User: The target is a cupin domain-containing protein from Bacillus.

Target sequence: MEKDKLEKHEVMQYLREYNEQEIFYQQYQQKKHDNQSLQLFLKDYDKHNLMHKQIYIEEFLQKGQNEFEKEDTMWLGQEKDIEVRKYSRFMPQLPAIHDFFEMIYVLENEMYVEVEDKKMTLKSGDIAFIPPDTLHKPIVMENTIAMKIMIRKSTFQKVFFKMLKGNNVISEFFLNALYI

Starting minibinder: SSEFYSEDIYVLKDKEVFNKLAEIIIEVLSKQLEESKGDEEQYKIDLFKLSMFKAIVEIINKQ

Modelled complex:
């Protein structure tokens, strides 16, 4: 059977449909302005289960914590080296820091990433890398289609470093992110 | 050359470098797919993700 090739229109149709995370975030955004509505909405959800599905909201922050620490075991699991996901539209604009590499590319419209109060614009066709241990705040617009590719730090050390030695275009950046 | 550095985030403008990275990513995703053959649901998910990434690489290179 021929099932290993997708056409552009099939991929874009799939990406434009709302996934489970986006449906949750749409409801959250509608209800978060009224505390009673928000508490009723969240009442039947388990925080750990939602975070396992990569759903993060301000109400999950610990006291005194201003950002989420995201670990590779939660986002990639125990056996994956690379994970591919869509950036969730309607996600709250929350600071995060993670112990894995993230590659972003924007397919439609634009997205922003804040680092140290500077807002970087990622336009359609842009590719960006966020190294491990970099505090950042992604800002996804309602009509943005963007992908994130998460790469376990150890996998990058093992596989990508060998490739980059012969091509030094970005090697200084990645080497600094891995060892310094 | 069209390469950029920010202090914390790297914006990649070089398609040659991107395509080399994409080859590695496809290789890793293919290995993950092969390792999931014992789990029908995970295999279907992994096959779709690999196929989707390949299609996206073609979209990027067409620009």
């Amino acid at each position: 059977m021929e099932k290993d090739k997708l056409e552009k229109h099939e991929v874009m149709q799939y990406l434009r449909e709302y996934n489970e995370q986006e449906i949750f975030y749409q409801q959250y955004q509608q209800k978060k302005h009224d505390n009673q509505s928000l508490q009723l909405f969240l009442k039947d959800y388990d925080k750990h289960n939602l975070m396992h599905k990569q759903i993060y909201i301000e109400e999950f922050l610990q006291k005194g914590q201003n950002e989420f620490e995201k670990e590779d075991t939660m986002w990639l699991g125990q056996e994956k080296d690379i994970e591919v996901r869509k950036y969730s539209r309607f996600m709250p604009q929350l600071p995060a820091i993670h112990d894995f590499f993230e590659m972003i590319y924007v397919l439609e419209n634009e997205m922003y990433v804040e680092v140290e109060d500077k807002k970087m614009t990622l336009k359609s066709g842009d590719i960006a890398f966020i190294p491990p241990d970099t505090l950042h705040k992604p800002i996804v617009m309602e009509n943005t289609i963007a992908m994130k590719i998460m790469i376990r730090k150890s996998t990058f050390q093992k596989v990508f470093f060998k490739m980059l030695k012969g091509n030094n275009v970005i090697s200084e950046f990645f080497l600094n992110a891995l060892y310094i | 050359s069209s390469e950029f550095y920010s202090e914390d985030i790297y914006v990649l403008k070089d398609k040659e470098v991107f395509n080399k990275l994409a080859e590695i990513i496809i290789e890793v995703l293919s290995k993950q797919l092969e390792e999931s053959k014992g789990d029908e649901e995970q295999y279907k998910i992994d096959l779709f993700k690999l196929s989707m990434f390949k299609a996206i690489v073609e979209i990027i290179n067409k620009q």

All structures and binding effects here are predictions from modelled interfaces, not measurements. What does Y10I do in the first round?

Model: It is predicted to be neutral, so the starting design remains the reference, the best design so far. In the binder's opening loop, Tyr10 lies against the target's Phe129 and Phe173. Isoleucine loses that packing but keeps the backbone hydrogen bond to Phe129, which may matter more than the ring.

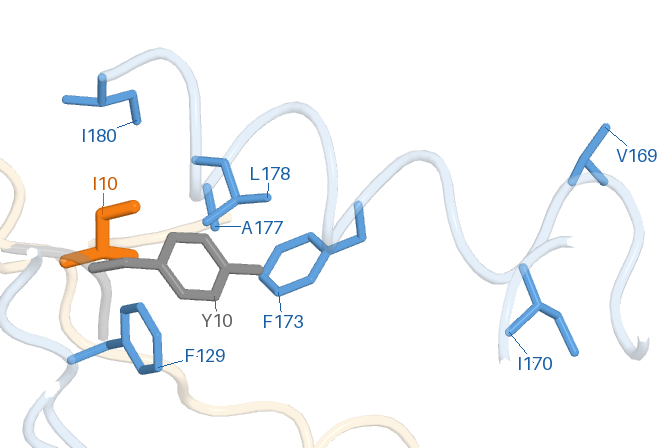
Y10I near the target's Phe129 and Phe173, with the old side chain gray, the new one orange and target residues blue. These views use one predicted model apiece and draw its polar contacts as dashes; only those that persist from model to model count as bonds in the text.

User: What about M52F, in helix 2?

Model: It scores below the reference and is dropped. Met52 meets the target's Tyr14 and Met147, while phenylalanine also reaches Leu6, Val11 and Leu15. The added contacts don't explain the decline, though a rigid ring may fit less comfortably than flexible methionine.

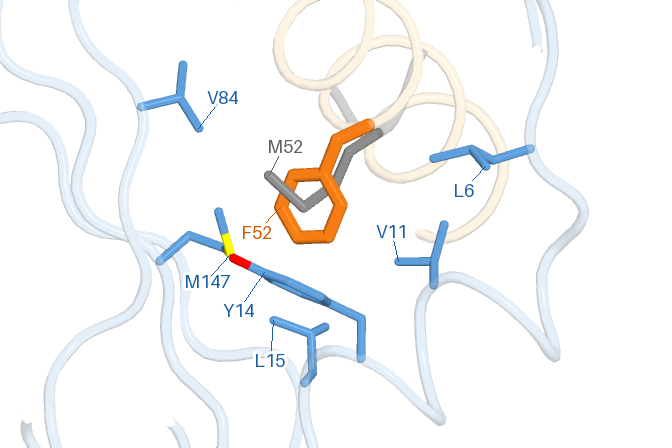
M52F among the target's Leu6, Val11, Tyr14, Leu15 and Met147.

User: And L47N, in the same helix?

Model: It scores level with the reference and isn't kept. Leu47 only grazes the target's Lys3 and Asp4, and asparagine grazes Asp4, so there is probably little packing to lose.

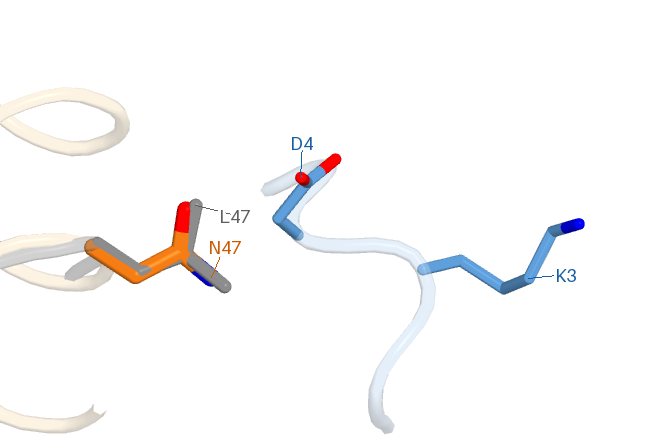
L47N beside the target's Lys3 and Asp4.

User: How do I9Q and L21I fare together?

Model: The pair is predicted to be neutral, and the reference stands. Glutamine gives up Ile9's hydrophobic contacts with the target's Val113, Val115, Met120 and Ile130, but the binder's Tyr10 picks up Val115 and Met120, perhaps compensating. In helix 1, Ile21 keeps the target's Phe129 and trades Phe160 for Met163 and Phe174.

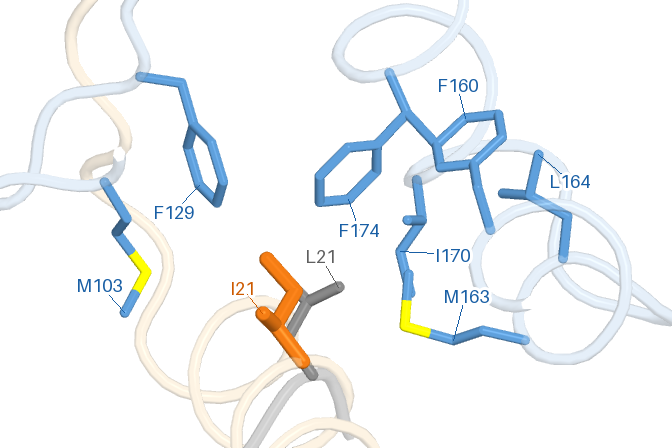
L21I with the target's Phe129, Phe160, Met163 and Phe174.

User: What does A55L do in helix 2?

Model: It is predicted to strengthen binding and becomes the reference. Ala55 touches the target's Leu6, whereas leucine reaches Lys8, Val11 and Met12 on a target helix. The longer nonpolar side chain plausibly fills space that alanine leaves open. Nearby, the binder's Met52 gains contact with the target's Val11, while its Ile59 loses the target's Lys8.

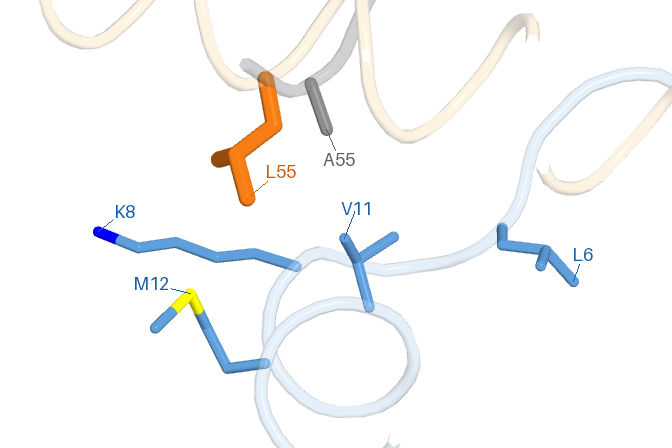
A55L beside the target's Leu6, Lys8, Val11 and Met12.

User: What about Q32I with K37Q?

Model: This pair scores far below the reference and is discarded. In helix 1, Gln32 rests against the target's Lys80 and hydrogen-bonds to the backbone of Asp81 and Ile82. Isoleucine's side chain cannot form those bonds and hardly reaches the surface. Binder position 37, in a loop, has no stable target contact with either residue. The lost bonds are the likelier cause, although this round doesn't separate the replacements.

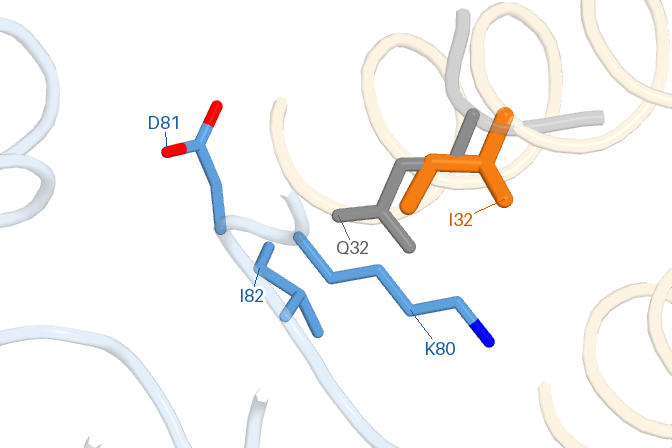
Q32I by the target's Lys80, Asp81 and Ile82.

User: And I24A, in helix 1?

Model: The predicted effect is neutral, so Ile24 stays. It covers the target's Val159, Phe160 and Met163, while alanine just brushes Val159. That packing appears dispensable, though a new hydrogen bond from the binder's Gln63 to the target's Tyr105 could offset its loss.

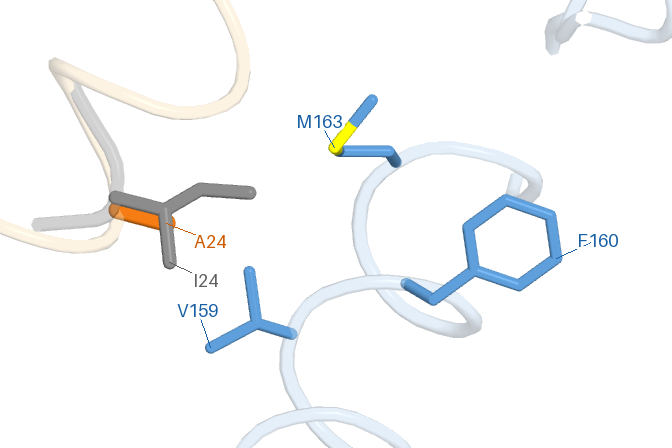
I24A facing the target's Val159, Phe160 and Met163.

User: How does L55V compare?

Model: It scores about the same, and leucine is retained. Valine keeps the target's Lys8 and Val11 and exchanges Met12 for Leu6. Either branched side chain seems to cover enough of this patch.

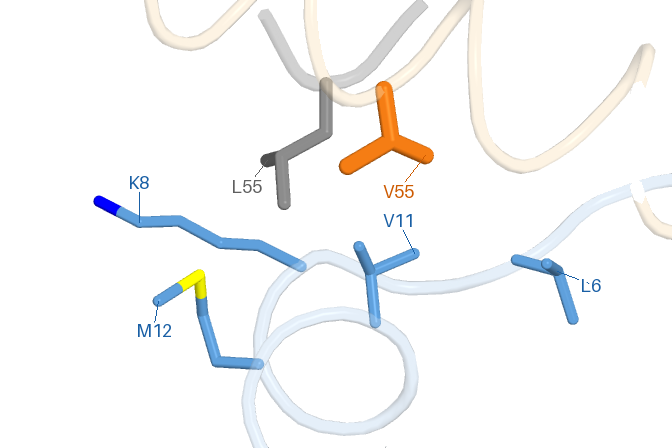
L55V with the target's Leu6, Lys8, Val11 and Met12.

User: What happens with K37E?

Model: It is predicted to be neutral and isn't adopted. Neither residue makes lasting contact with the target. Tolerance of a charge reversal in this loop supports the inference that Q32I drives the earlier large drop.

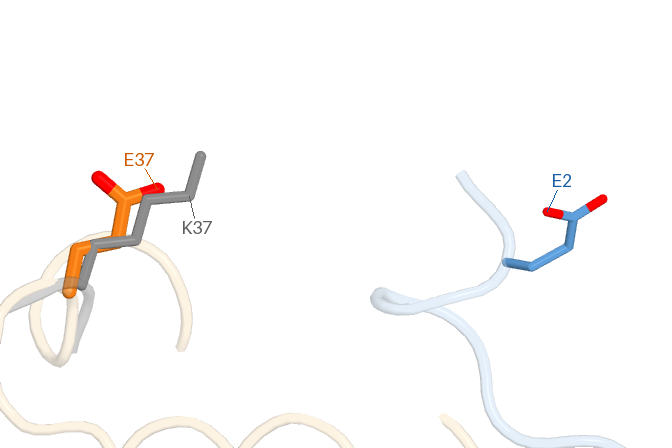
K37E shown with the target's Glu2.

User: And K20I together with L47K?

Model: They score on a par with the reference, which is unchanged. In helix 1, isoleucine contacts the target's Met163 just as Lys20 does. In this reference, the binder's Leu47 lies along the target loop from Lys3 to Leu6, and lysine lets go of it. The binder's Phe48 also shifts from the target's Leu6 to Glu10 and Val11, which may compensate.

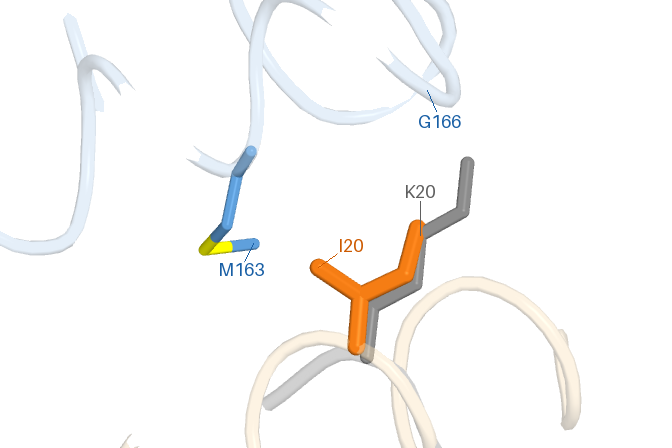
K20I near the target's Met163 and Gly166.

User: What does F53W do in helix 2?

Model: It is predicted to weaken binding, so Phe53 stays. Both rings sit against the target's Met103 and Ile149. However, the binder's Lys49 and Ile60 lose their packing against the target's Val84 and Ile127, respectively, suggesting that the larger ring disturbs how the helix sits.

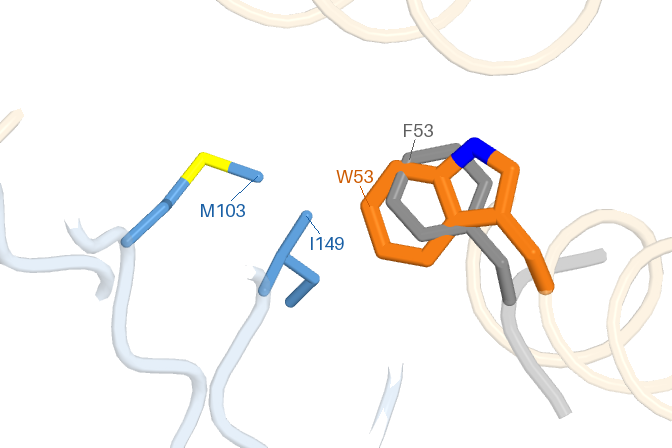
F53W against the target's Met103 and Ile149.

User: What about V17N with F53L?

Model: The combination scores below the reference and is set aside. In helix 1, Val17 skims the target's Met163 and Ile170, and asparagine has no consistent contact. Leu53 keeps the target's Ile149 but loses Met103. Leucine may underfill that site, but either replacement could be responsible.

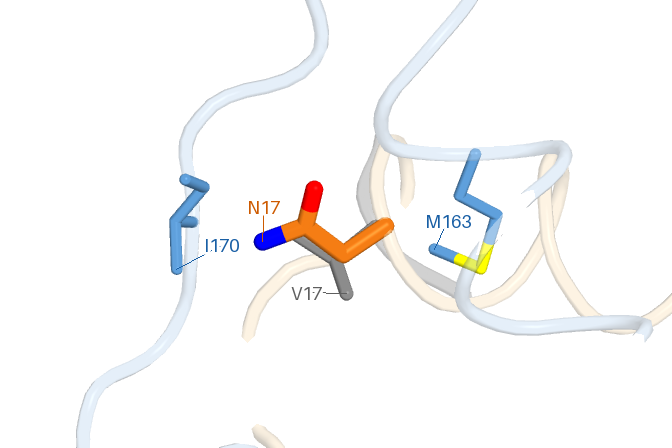
V17N near the target's Met163 and Ile170.

User: How does K20W fare?

Model: It is predicted to be deleterious and isn't carried forward. Tryptophan keeps lysine's contact with the target's Met163 and adds Asn167, so the contacts offer no clear explanation. Since isoleucine appears tolerated here, bulk is a likelier problem than the lost charge.

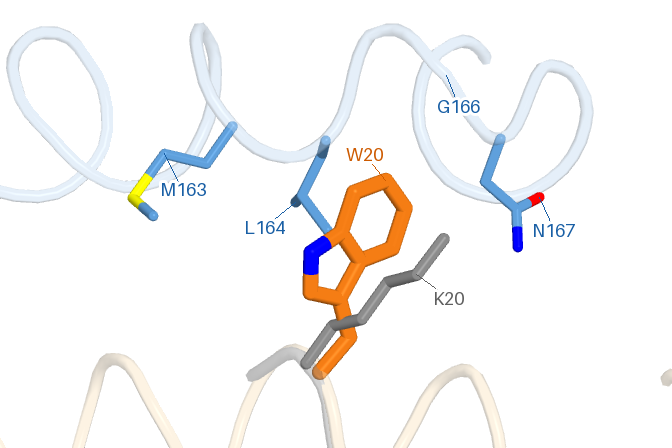
K20W beside the target's Met163 and Asn167.

User: And I59D with I60V, near the end of helix 2?

Model: Together they score above the reference, and both join Leu55 in the new one. Ile59 touches the target's Leu107, while aspartate keeps that contact and also packs against and hydrogen-bonds to Tyr105. Val60 retains Ile60's contacts with the target's Tyr105 and Ile127. A carboxylate is a good partner for a tyrosine hydroxyl, so the new bond is a plausible explanation, but neither replacement is tested alone.

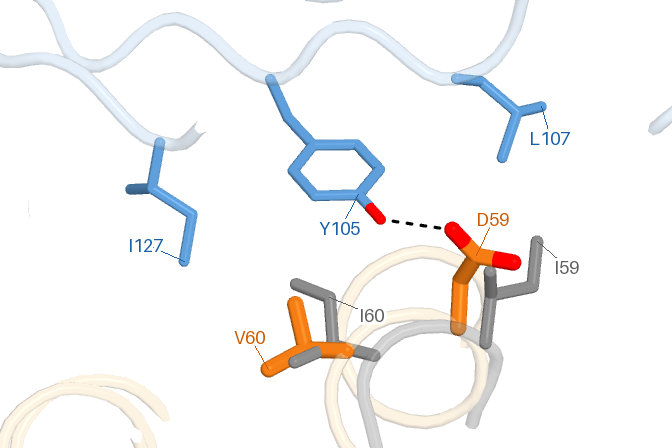
I59D and I60V with the target's Tyr105, Leu107 and Ile127.

User: What does L12Y do in the opening loop?

Model: Weaker binding is predicted, so Leu12 remains. Both residues make a backbone hydrogen bond with the target's Ile127, but tyrosine loses leucine's packing against Ile127 and Phe129. The binder's Asp8 and Ile9 also lose the target's Thr134 and Met120, respectively. The larger, more polar ring probably fits poorly against this hydrophobic strand.

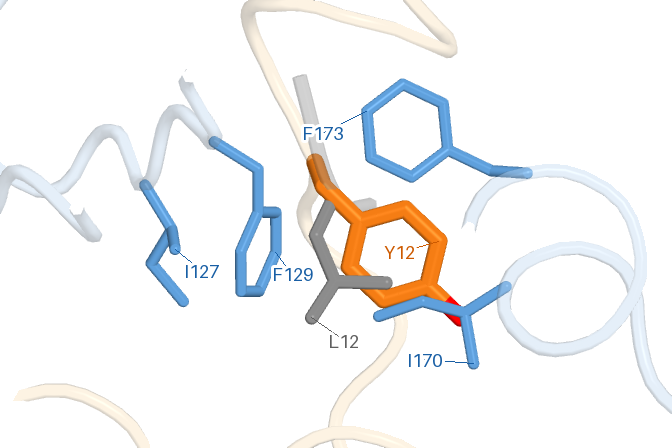
L12Y by the target's Ile127, Phe129, Ile170 and Phe173.

User: What if K20I and I24A are combined?

Model: The result is predicted to be neutral, and neither is kept. Binder position 20 moves from the target's Asn168 to Met163, while Ala24 keeps the target's Val159 and loses Met163. This side of helix 1 again seems to tolerate modest nonpolar side chains.

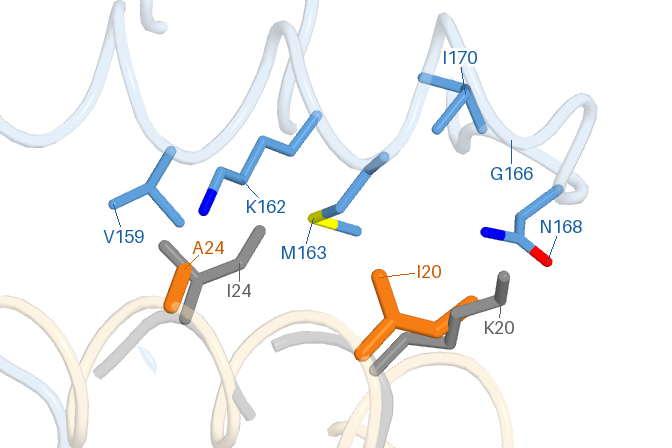
K20I and I24A near the target's Val159, Met163 and Asn168.

User: And F4Y with Q42E?

Model: They score about even with the reference, so it stands. Neither ring at binder loop position 4 settles against the target. In helix 2, Glu42 turns glutamine's glancing contact with the target's Lys80 into a salt bridge. It may add little because the binder's Asp46 already pairs with that lysine.

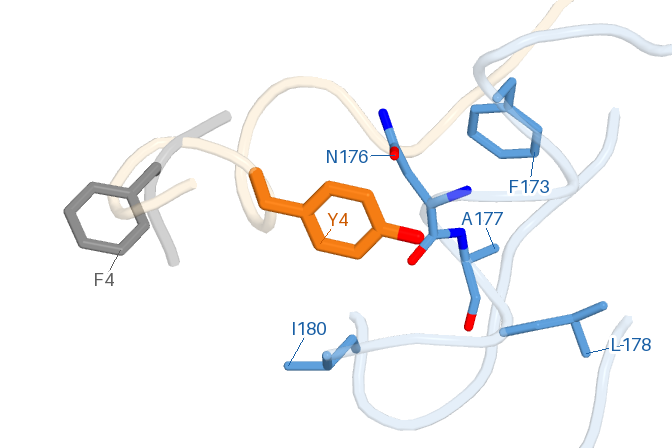
F4Y with the target's Phe173, Asn176 and Ala177.

User: Which design is best overall?

Model: The one carrying A55L, I59D and I60V, which scores above the start and has a confidently predicted interface.

Final sequence: SSEFYSEDIYVLKDKEVFNKLAEIIIEVLSKQLEESKGDEEQYKIDLFKLSMFKLIVEDVNKQ

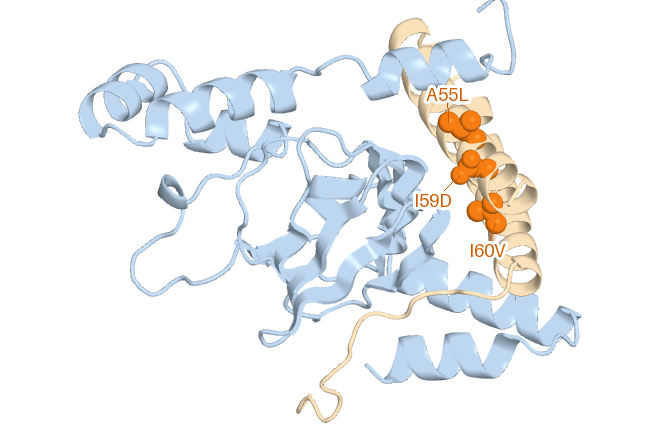
The final complex, with the target pale blue, the binder pale orange and the side chains changed by A55L, I59D and I60V as orange spheres.

User: What does this target want from a binder?

Model: The predictions favor closely fitted hydrophobic side chains, supported by well-placed polar bonds. On binder helix 2, that means leucine or valine at 55 against the target's Lys8 and Val11, methionine at 52 against Tyr14 and Met147, and phenylalanine at 53 against Met103 and Ile149. The binder's Asp59 and Val60 are favored as a pair beside the target's Tyr105.

On helix 1, they favor glutamine at 32, apparently for its hydrogen bonds to the target backbone. The opening loop pairs its backbone with the target's Ile127 and Phe129, with leucine preferred at 12. The binder's Asp46 and Lys49 form modelled salt bridges to the target's Lys80 and Glu83, though no round tests them.

Binder positions 10, 24, 37 and 47 tolerate the replacements tried singly, without predicted gain. The predictions argue against removing the hydrogen-bonding side chain at 32, and against bulkier aromatics at 12, 20, 52 and 53, even where the larger ring touches more of the target.